Engineer: The target is a HEAT repeat domain-containing protein from Euryarchaeota.

Target sequence: MKKKRSEMDEVTLILWDLKCDDWTVRQNAVSRIGRITDSAVLADLISRIHSEKWYVREMVAAGIRSITDSGLSEPLKAGLTATDACIRNACARALGIMRCRTAEDLLKRAAEDPDSRVSRTARTSLELIHNGGPR

Starting binder: SKDLKKLLKGISKIAKTMKLVKVAGDYLEYKVFMLRSKAGALYHVALKHKKKFDVDMEKSANDTDPDYIDVFVKIKPKKQ

Backbone model:
């Protein structure tokens, strides 16, 4: 057989597993997104997701919403301008939950996003940044 | 058919509402109003039935609701 899992980069593996027939494999892939620790991996995932079907993008968005590592703030900020609204929305939510103050100006722009889900989430995240103490 | 009923029942458990909007031969298209958070569940239903049906799922272009989407679920039986 041709190239195998051991030869795939991490983002390719995540996307491959999200398309697997096995429910457990797909859910493990979603959880793995939430546990990414390498900013380059998250940035790569966000940059490559636009070519996937909308339901794959929604699963990636679900994984992004569970990110709590503040070391990932820069790819999340870049994701605020992703092509797909569900990715922009997930990034806006994650930045708010981690109370990323350096994302404030970007979230203010996202509060004017044409997608109403993104704009609502951005406003909520701004409130979290301004109201929440460090957590 | 029995297999089609099972597929449609699976979709109906996810949908808030579903409406048949197109029939052409054995091709069926439903407009499904559902939570965005159920996208993975809908995909799972399609995968469960892929031996018998080609199921395509297209999200509506006019997607302005924060929590809900309209999805056009296009169903065609696979042939021998």
């Amino acid at each position: 057989m041709k190239k195998k899992r051991s030869e795939m980069d991490e983002v390719t593996l995540i996307l491959w597993d999200l398309k697997c027939d096995d429910w457990t494999v797909r859910q493990n892939a979603v959880s793995r997104i939430g546990r990414i620790t390498d900013s380059a991996v998250l940035a790569d995932l966000i940059s490559r997701i636009h070519s996937e079907k909308w339901y794959v993008r929604e699963m990636v968005a679900a994984g992004i919403r569970s990110i709590t590592d503040s070391g990932l703030s820069e790819p999340l900020k870049a994701g605020l301008t992703a092509t797909d609204a569900c990715i922009r929305n997930a990034c806006a939510r994650a930045l708010g939950i981690m109370r990323c103050r350096t994302a404030e100006d970007l979230l203010k722009r996202a509060a004017e996003d044409p997608d109403s889900r993104v704009s609502r989430t951005a406003r909520t995240s701004l409130e979290l940044i301004h109201n929440g103490g460090p957590r | 058919s029995k297999d089609l009923k099972k597929l449609l029942k699976g979709i109906s458990k996810i949908a808030k509402t579903m409406k048949l909007v197109k029939v052409a031969g054995d091709y069926l298209e439903y407009k499904v109003f559902m939570l965005r958070s159920k996208a993975g569940a809908l995909y799972h239903v399609a995968l469960k039935h892929k031996k018998k049906f080609d199921v395509d799922m297209e999200k509506s272009a006019n997607d302005t609701d924060p929590d809900y989407i309209d999805v056009f679920v296009k169903i065609k039986p696979k042939k021998q």

Analyst: All the structures and binding effects here are predicted by computation, not measured in a laboratory.

Engineer: The first mutant changes binder Pro66 to Trp. This loop proline rests against the target's Arg117 and Arg120. What happens?

Analyst: It is a predicted loss, so the starting design remains the incumbent, the best so far. Tryptophan touches Arg117 but gives up Arg120. The compact proline ring may fit this pair of arginines better.

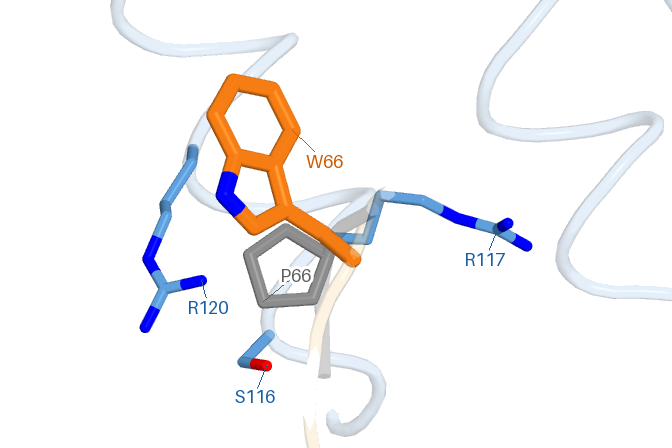
Binder Pro66 to Trp, with the old side chain in gray, the new one in orange, and target Ser116, Arg117 and Arg120 in blue. The close-ups each come from a single predicted structure, whose polar contacts are dashed; the discussion ignores those that don't recur across predictions.

Engineer: In the binder's second helix, Leu47 lies against target Arg26. What about Leu47 to Lys?

Analyst: That mutant is far less likely to bind, by the model. It has no reliable bound structure, though a positive charge beside Arg26 could plausibly be repelled.

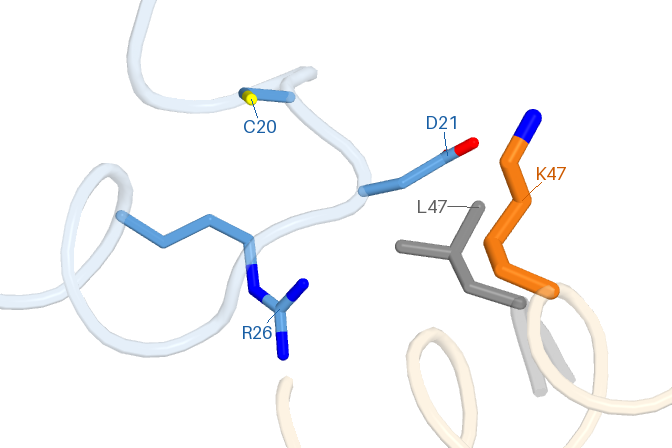
Binder Leu47 to Lys, with target Cys20, Asp21 and Arg26.

Engineer: And Leu47 to Asn, at the same contact with Arg26?

Analyst: A large predicted loss, again with no dependable placement on the target. Asparagine is neutral, so repulsion cannot explain both results. Losing leucine's nonpolar contact may be the shared cause.

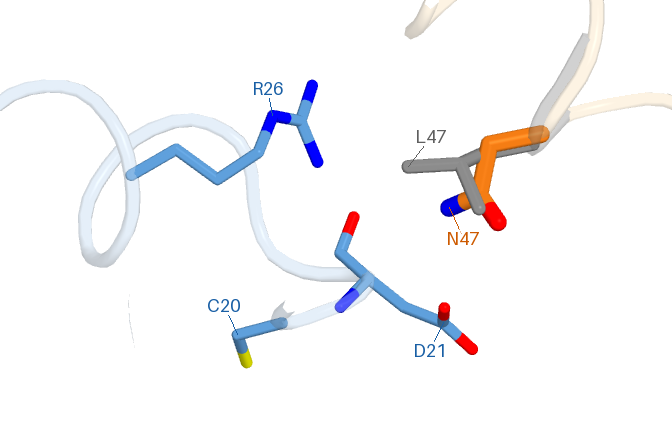
Binder Leu47 to Asn, laid onto the earlier design's pose, with target Cys20, Asp21 and Arg26.

Engineer: On the same helix, Tyr43 touches the target's Lys19, Arg26, Tyr55 and Met59. How does Tyr43 to Leu fare?

Analyst: It comes out about level in silico, and the incumbent keeps its tyrosine. Leucine reaches only Tyr55, and binder Leu47 also loses touch with Arg26. The contacts don't explain why this costs so little.

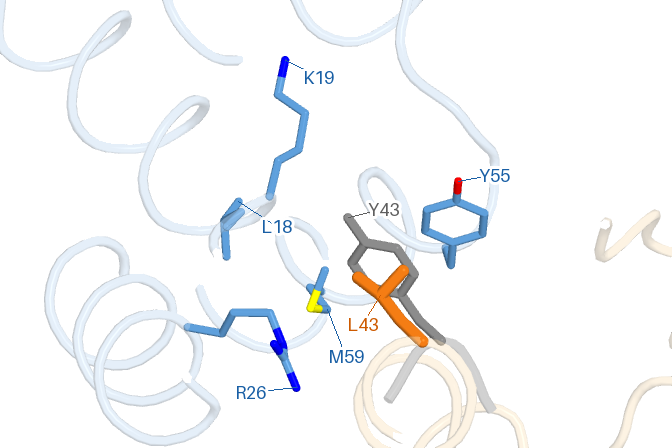
Binder Tyr43 to Leu, with target Leu18, Lys19, Arg26, Tyr55 and Met59.

Engineer: Binder Arg36, in a loop, forms a salt bridge with target Glu58 and lies against target Arg117, which shares its charge. What does Arg36 to Leu do?

Analyst: It is expected to enhance affinity, and this mutant becomes the incumbent. Leucine nestles against both Glu58 and Arg117. Relief from charge repulsion, together with contact along the carbon portions of those side chains, probably outweighs the lost salt bridge.

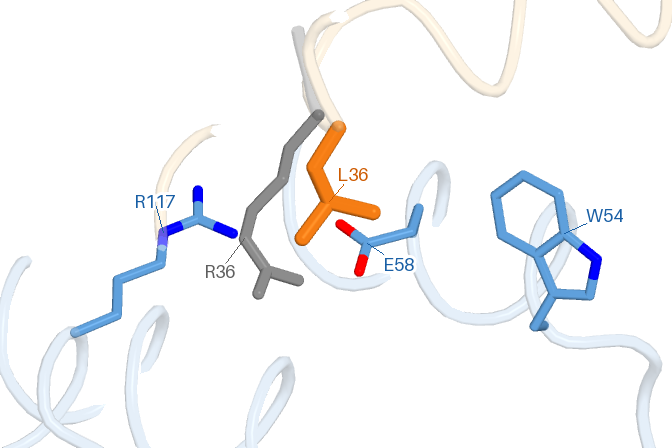
Binder Arg36 to Leu, with target Trp54, Glu58 and Arg117.

Engineer: With Leu36 carried forward, what about Tyr43 to Trp, where tyrosine meets target Lys19, Arg26, Tyr55 and Met59?

Analyst: It underperforms the incumbent by a wide margin in silico. The binder's placement becomes uncertain, so I can only infer that the double ring is too bulky for the space.

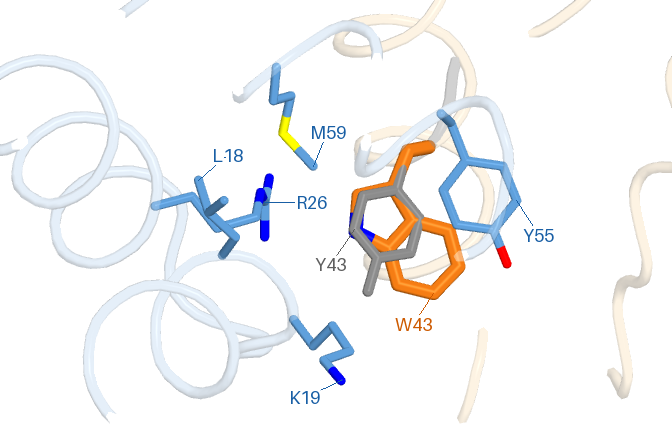
Binder Tyr43 to Trp, with target Leu18, Lys19, Arg26, Tyr55 and Met59.

Engineer: Tyr43 to Val puts a smaller side chain among those same neighbors. What follows?

Analyst: The mutant is much less likely to bind, by the model, and no trustworthy complex emerges. Valine may be too short to span the patch, and its branching next to the backbone tends to suit helices poorly.

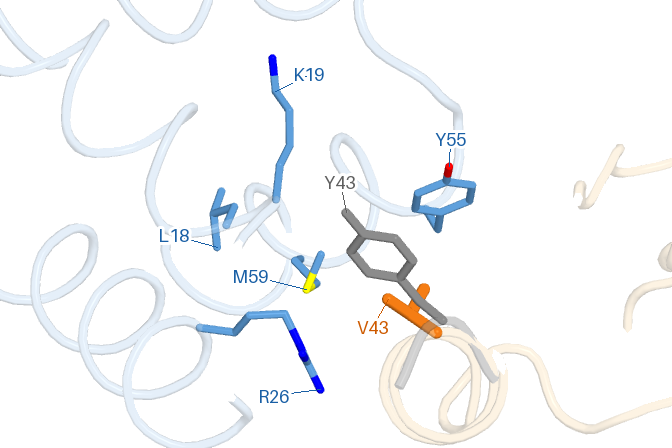
Binder Tyr43 to Val, with target Leu18, Lys19, Arg26, Tyr55 and Met59.

Engineer: How about Leu47 to Ala, shortening the side chain that meets target Arg26?

Analyst: That is expected to reduce affinity sharply. The bound arrangement is unresolved. Since alanine is nonpolar and comfortable in helices, the result suggests that leucine's reach matters too.

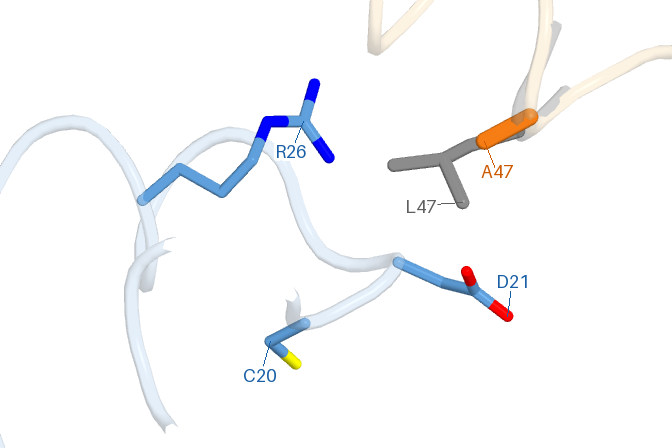
Binder Leu47 to Ala, with target Cys20, Asp21 and Arg26.

Engineer: Further along that helix, Lys50 touches target Asp21 and forms a salt bridge with it. What comes of Lys50 to Ala?

Analyst: A large predicted loss. Alanine makes no consistent contact with the target. It has neither the length nor the charge to engage Asp21, which suggests that this pairing helps anchor the helix.

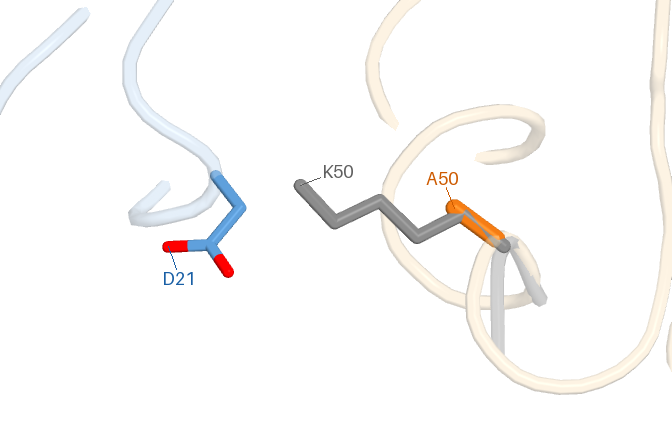
Binder Lys50 to Ala, with target Asp21.

Engineer: Binder Ala39, also in the second helix, sits against the target's Trp54, Tyr55 and Glu58. What about Ala39 to Phe?

Analyst: By the model, binding becomes far less likely. There is no reliable structure to inspect, but alanine probably fills a tight space where a phenyl ring would push the proteins apart.

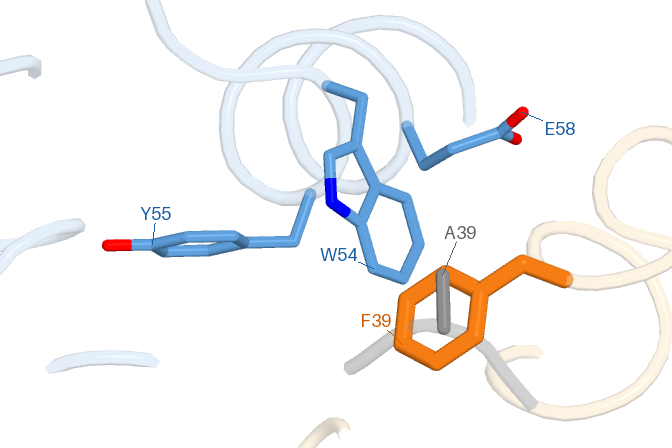
Binder Ala39 to Phe, with target Trp54, Tyr55 and Glu58.

Engineer: Leu47 to Tyr places an aromatic ring where leucine touches target Arg26. How does that compare?

Analyst: It underperforms badly in silico and leaves the binding geometry uncertain. Aromatic rings can stack on arginine, but this position may lack the room or the angle for it.

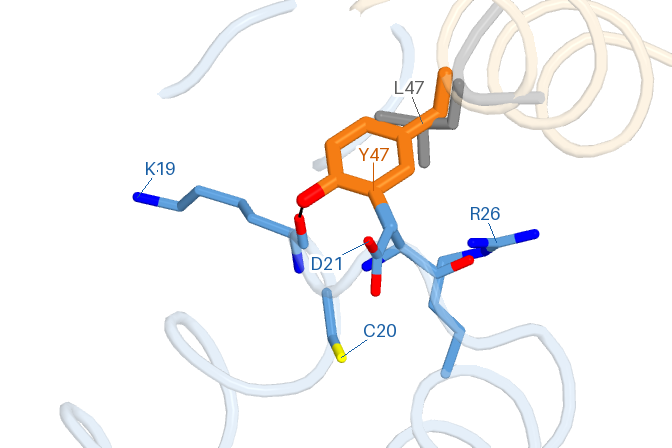
Binder Leu47 to Tyr, with target Lys19, Cys20, Asp21 and Arg26.

Engineer: His44, on the same binder helix, contacts target Trp23 and Arg26 and hydrogen bonds to the arginine. What does His44 to Val do?

Analyst: It is expected to reduce affinity greatly. No convincing bound arrangement appears. Valine offers neither a flat ring nor a side-chain hydrogen bond, and either absence could matter.

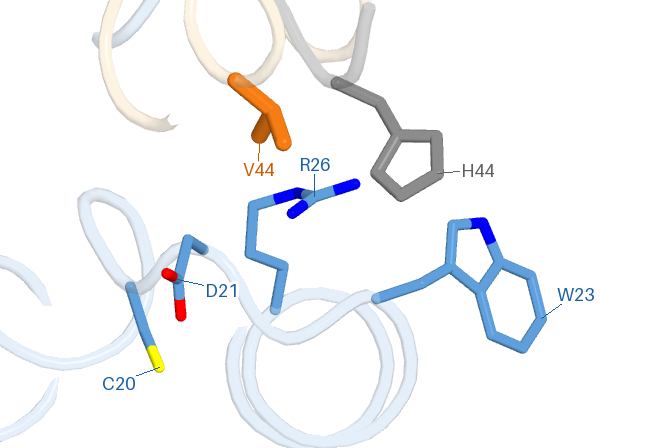
Binder His44 to Val, with target Cys20, Asp21, Trp23 and Arg26.

Engineer: The incumbent's Leu36 rests on target Glu58 and Arg117. What happens with Leu36 to Phe?

Analyst: A predicted gain, making this mutant the incumbent. Phenylalanine touches the same residues, and its flat face may suit Arg117 better, perhaps through a cation–pi interaction. Shifts elsewhere could contribute: binder Pro66 picks up target Ser116, and binder Lys59 is no longer near the like-charged target Arg57. Binder Tyr43, meanwhile, loses target Lys19.

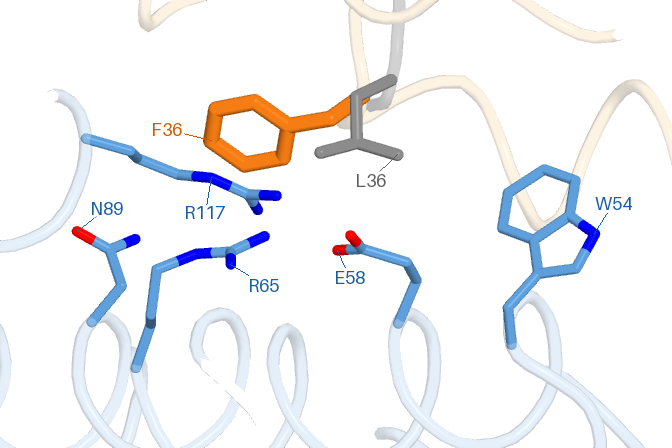
Binder Leu36 to Phe, with target Trp54, Glu58, Arg65, Asn89 and Arg117.

Engineer: With Phe36 in place, Leu47 still meets target Arg26. What about Leu47 to Gln?

Analyst: The mutant is far less likely to bind, by the model. Glutamine makes a hydrogen bond to target Asp21 but leaves Arg26. The new polar link apparently cannot replace leucine's fit against the arginine.

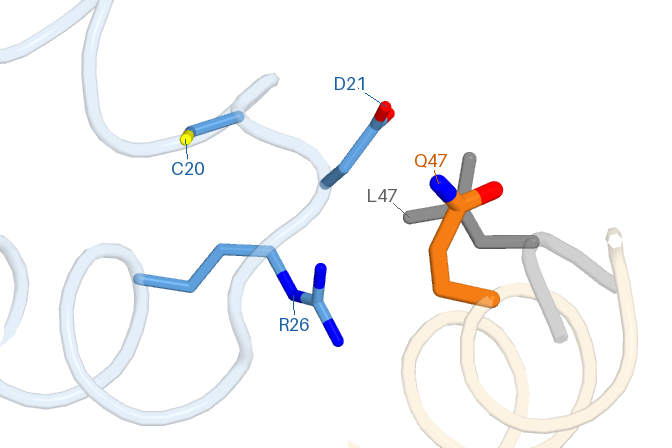
Binder Leu47 to Gln, with target Cys20, Asp21 and Arg26.

Engineer: Asp67, in a binder loop, forms a salt bridge with target Arg120. How does Asp67 to Leu fare?

Analyst: It underperforms the incumbent in silico. Leucine finds no lasting partner on the target, and neighboring Pro66 slips away from target Ser116. The salt bridge likely helps hold this loop in position.

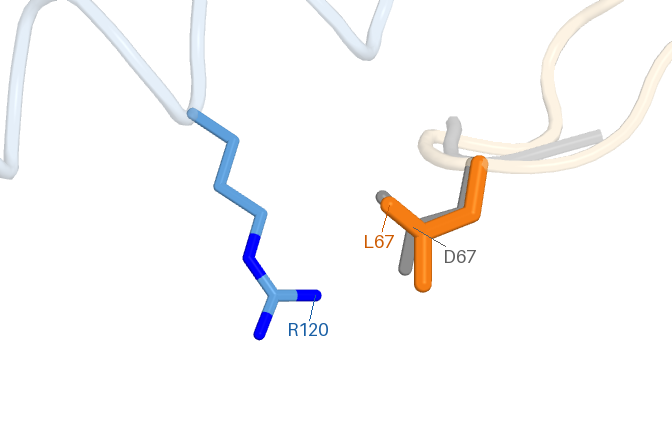
Binder Asp67 to Leu, with target Arg120.

Engineer: Binder Tyr43 now touches target Arg26, Tyr55 and Met59. What about Tyr43 to Phe, which removes only the hydroxyl?

Analyst: That is a predicted loss. Phenylalanine keeps those partners and adds target Lys19, so the contacts don't account for it. The hydroxyl seems to contribute, although no hydrogen bond is evident for it.

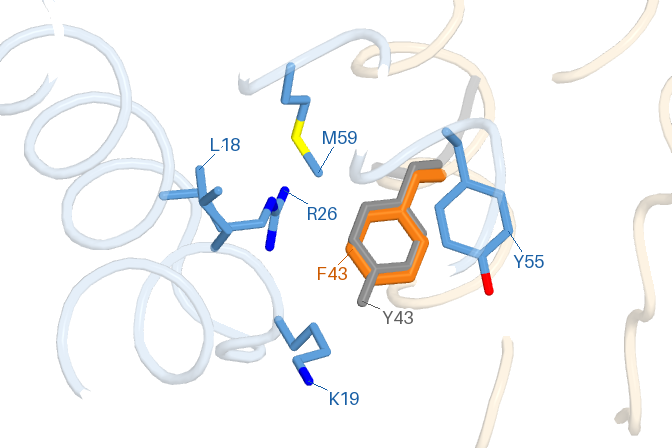
Binder Tyr43 to Phe, with target Leu18, Lys19, Arg26, Tyr55 and Met59.

Engineer: And Phe36 to Ala, where the ring lies against target Glu58 and Arg117?

Analyst: Affinity is expected to fall steeply. Alanine only grazes those residues. This suggests that being uncharged is not enough at position 36, and that the side chain must also fill the space.

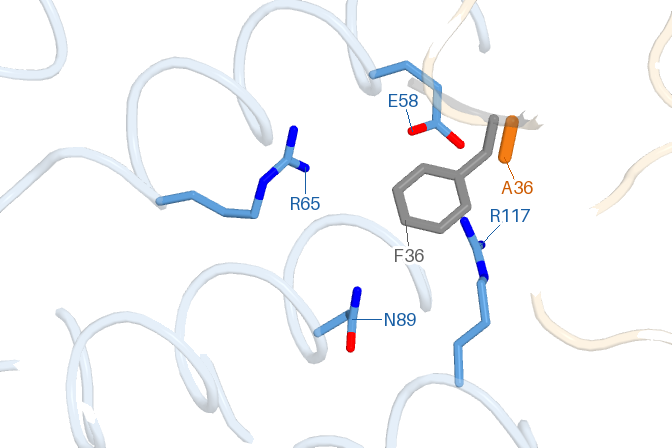
Binder Phe36 to Ala, with target Glu58, Arg65, Asn89 and Arg117.

Engineer: Binder Pro66 now contacts target Ser116, Arg117 and Arg120. What does Pro66 to Asp do?

Analyst: It brings a large predicted loss. Aspartate touches Arg120 and forms a salt bridge with it, but loses Ser116 and Arg117. Proline's shape and backbone rigidity are probably worth more here than a complementary charge.

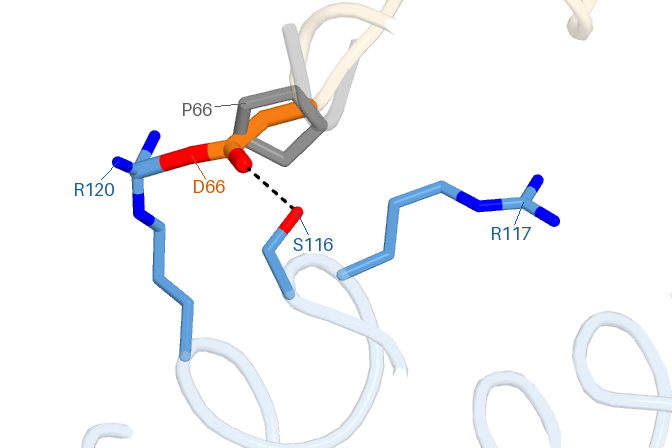
Binder Pro66 to Asp, with target Ser116, Arg117 and Arg120.

Engineer: What about Tyr43 to Leu on the present incumbent, whose tyrosine meets target Arg26, Tyr55 and Met59?

Analyst: This time it underperforms heavily in silico. Leucine keeps Tyr55 and Met59 but misses Arg26. The same edit also loses Arg26 in the starting design, where it is about neutral, so that contact alone doesn't explain the difference. An edit's effect evidently can depend on the rest of the binder, which here differs only at position 36.

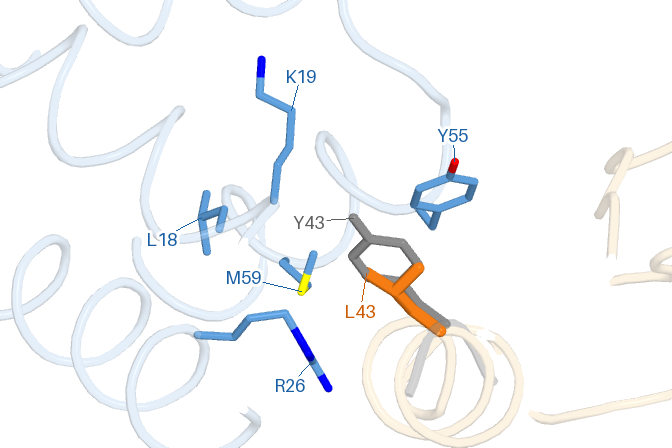
Binder Tyr43 to Leu, with target Leu18, Lys19, Arg26, Tyr55 and Met59.

Engineer: Which design is best overall?

Analyst: The one whose only net edit is Arg36 to Phe, reached by way of leucine. By the model, it is far more likely to bind than the starting design, and its interface is predicted with confidence.

Final binder: SKDLKKLLKGISKIAKTMKLVKVAGDYLEYKVFMLFSKAGALYHVALKHKKKFDVDMEKSANDTDPDYIDVFVKIKPKKQ

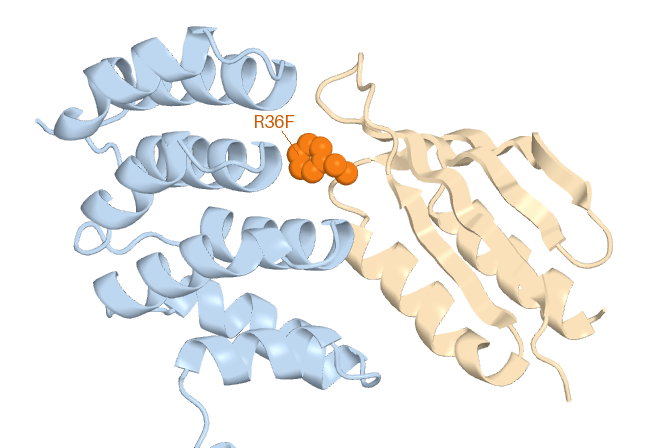
The whole final complex, with the target in pale blue, the binder in pale orange and the side chain from Arg36 to Phe as orange spheres.

Engineer: What does this target want from a binder?

Analyst: The predictions favor a large nonpolar side chain at binder position 36, against target Glu58 and Arg117, with phenylalanine the best of those tried.

Along the binder's second helix, they favor small Ala39 against target Trp54, Tyr55 and Glu58, and Lys50 paired with target Asp21. Between those positions, three binder residues surround target Arg26: Tyr43 brings a ring with its hydroxyl, His44 a hydrogen bond, and Leu47 a nonpolar fit that none of the tested replacements approaches. In the binder loop facing target Ser116, Arg117 and Arg120, they favor rigid Pro66 and negatively charged Asp67.

The binder's strand residues Met57, Lys59, Ile69 and Val71 gather around target Trp54, with Met57 making a backbone hydrogen bond, but no mutant tests their importance.

The predictions argue against arginine or a tiny side chain at binder position 36, bulky rings at 39 or 66, resizing 43 or 47, and removing the salt bridges at 50 and 67. They also disfavor trading a close fit for a new polar bond at 47 or 66.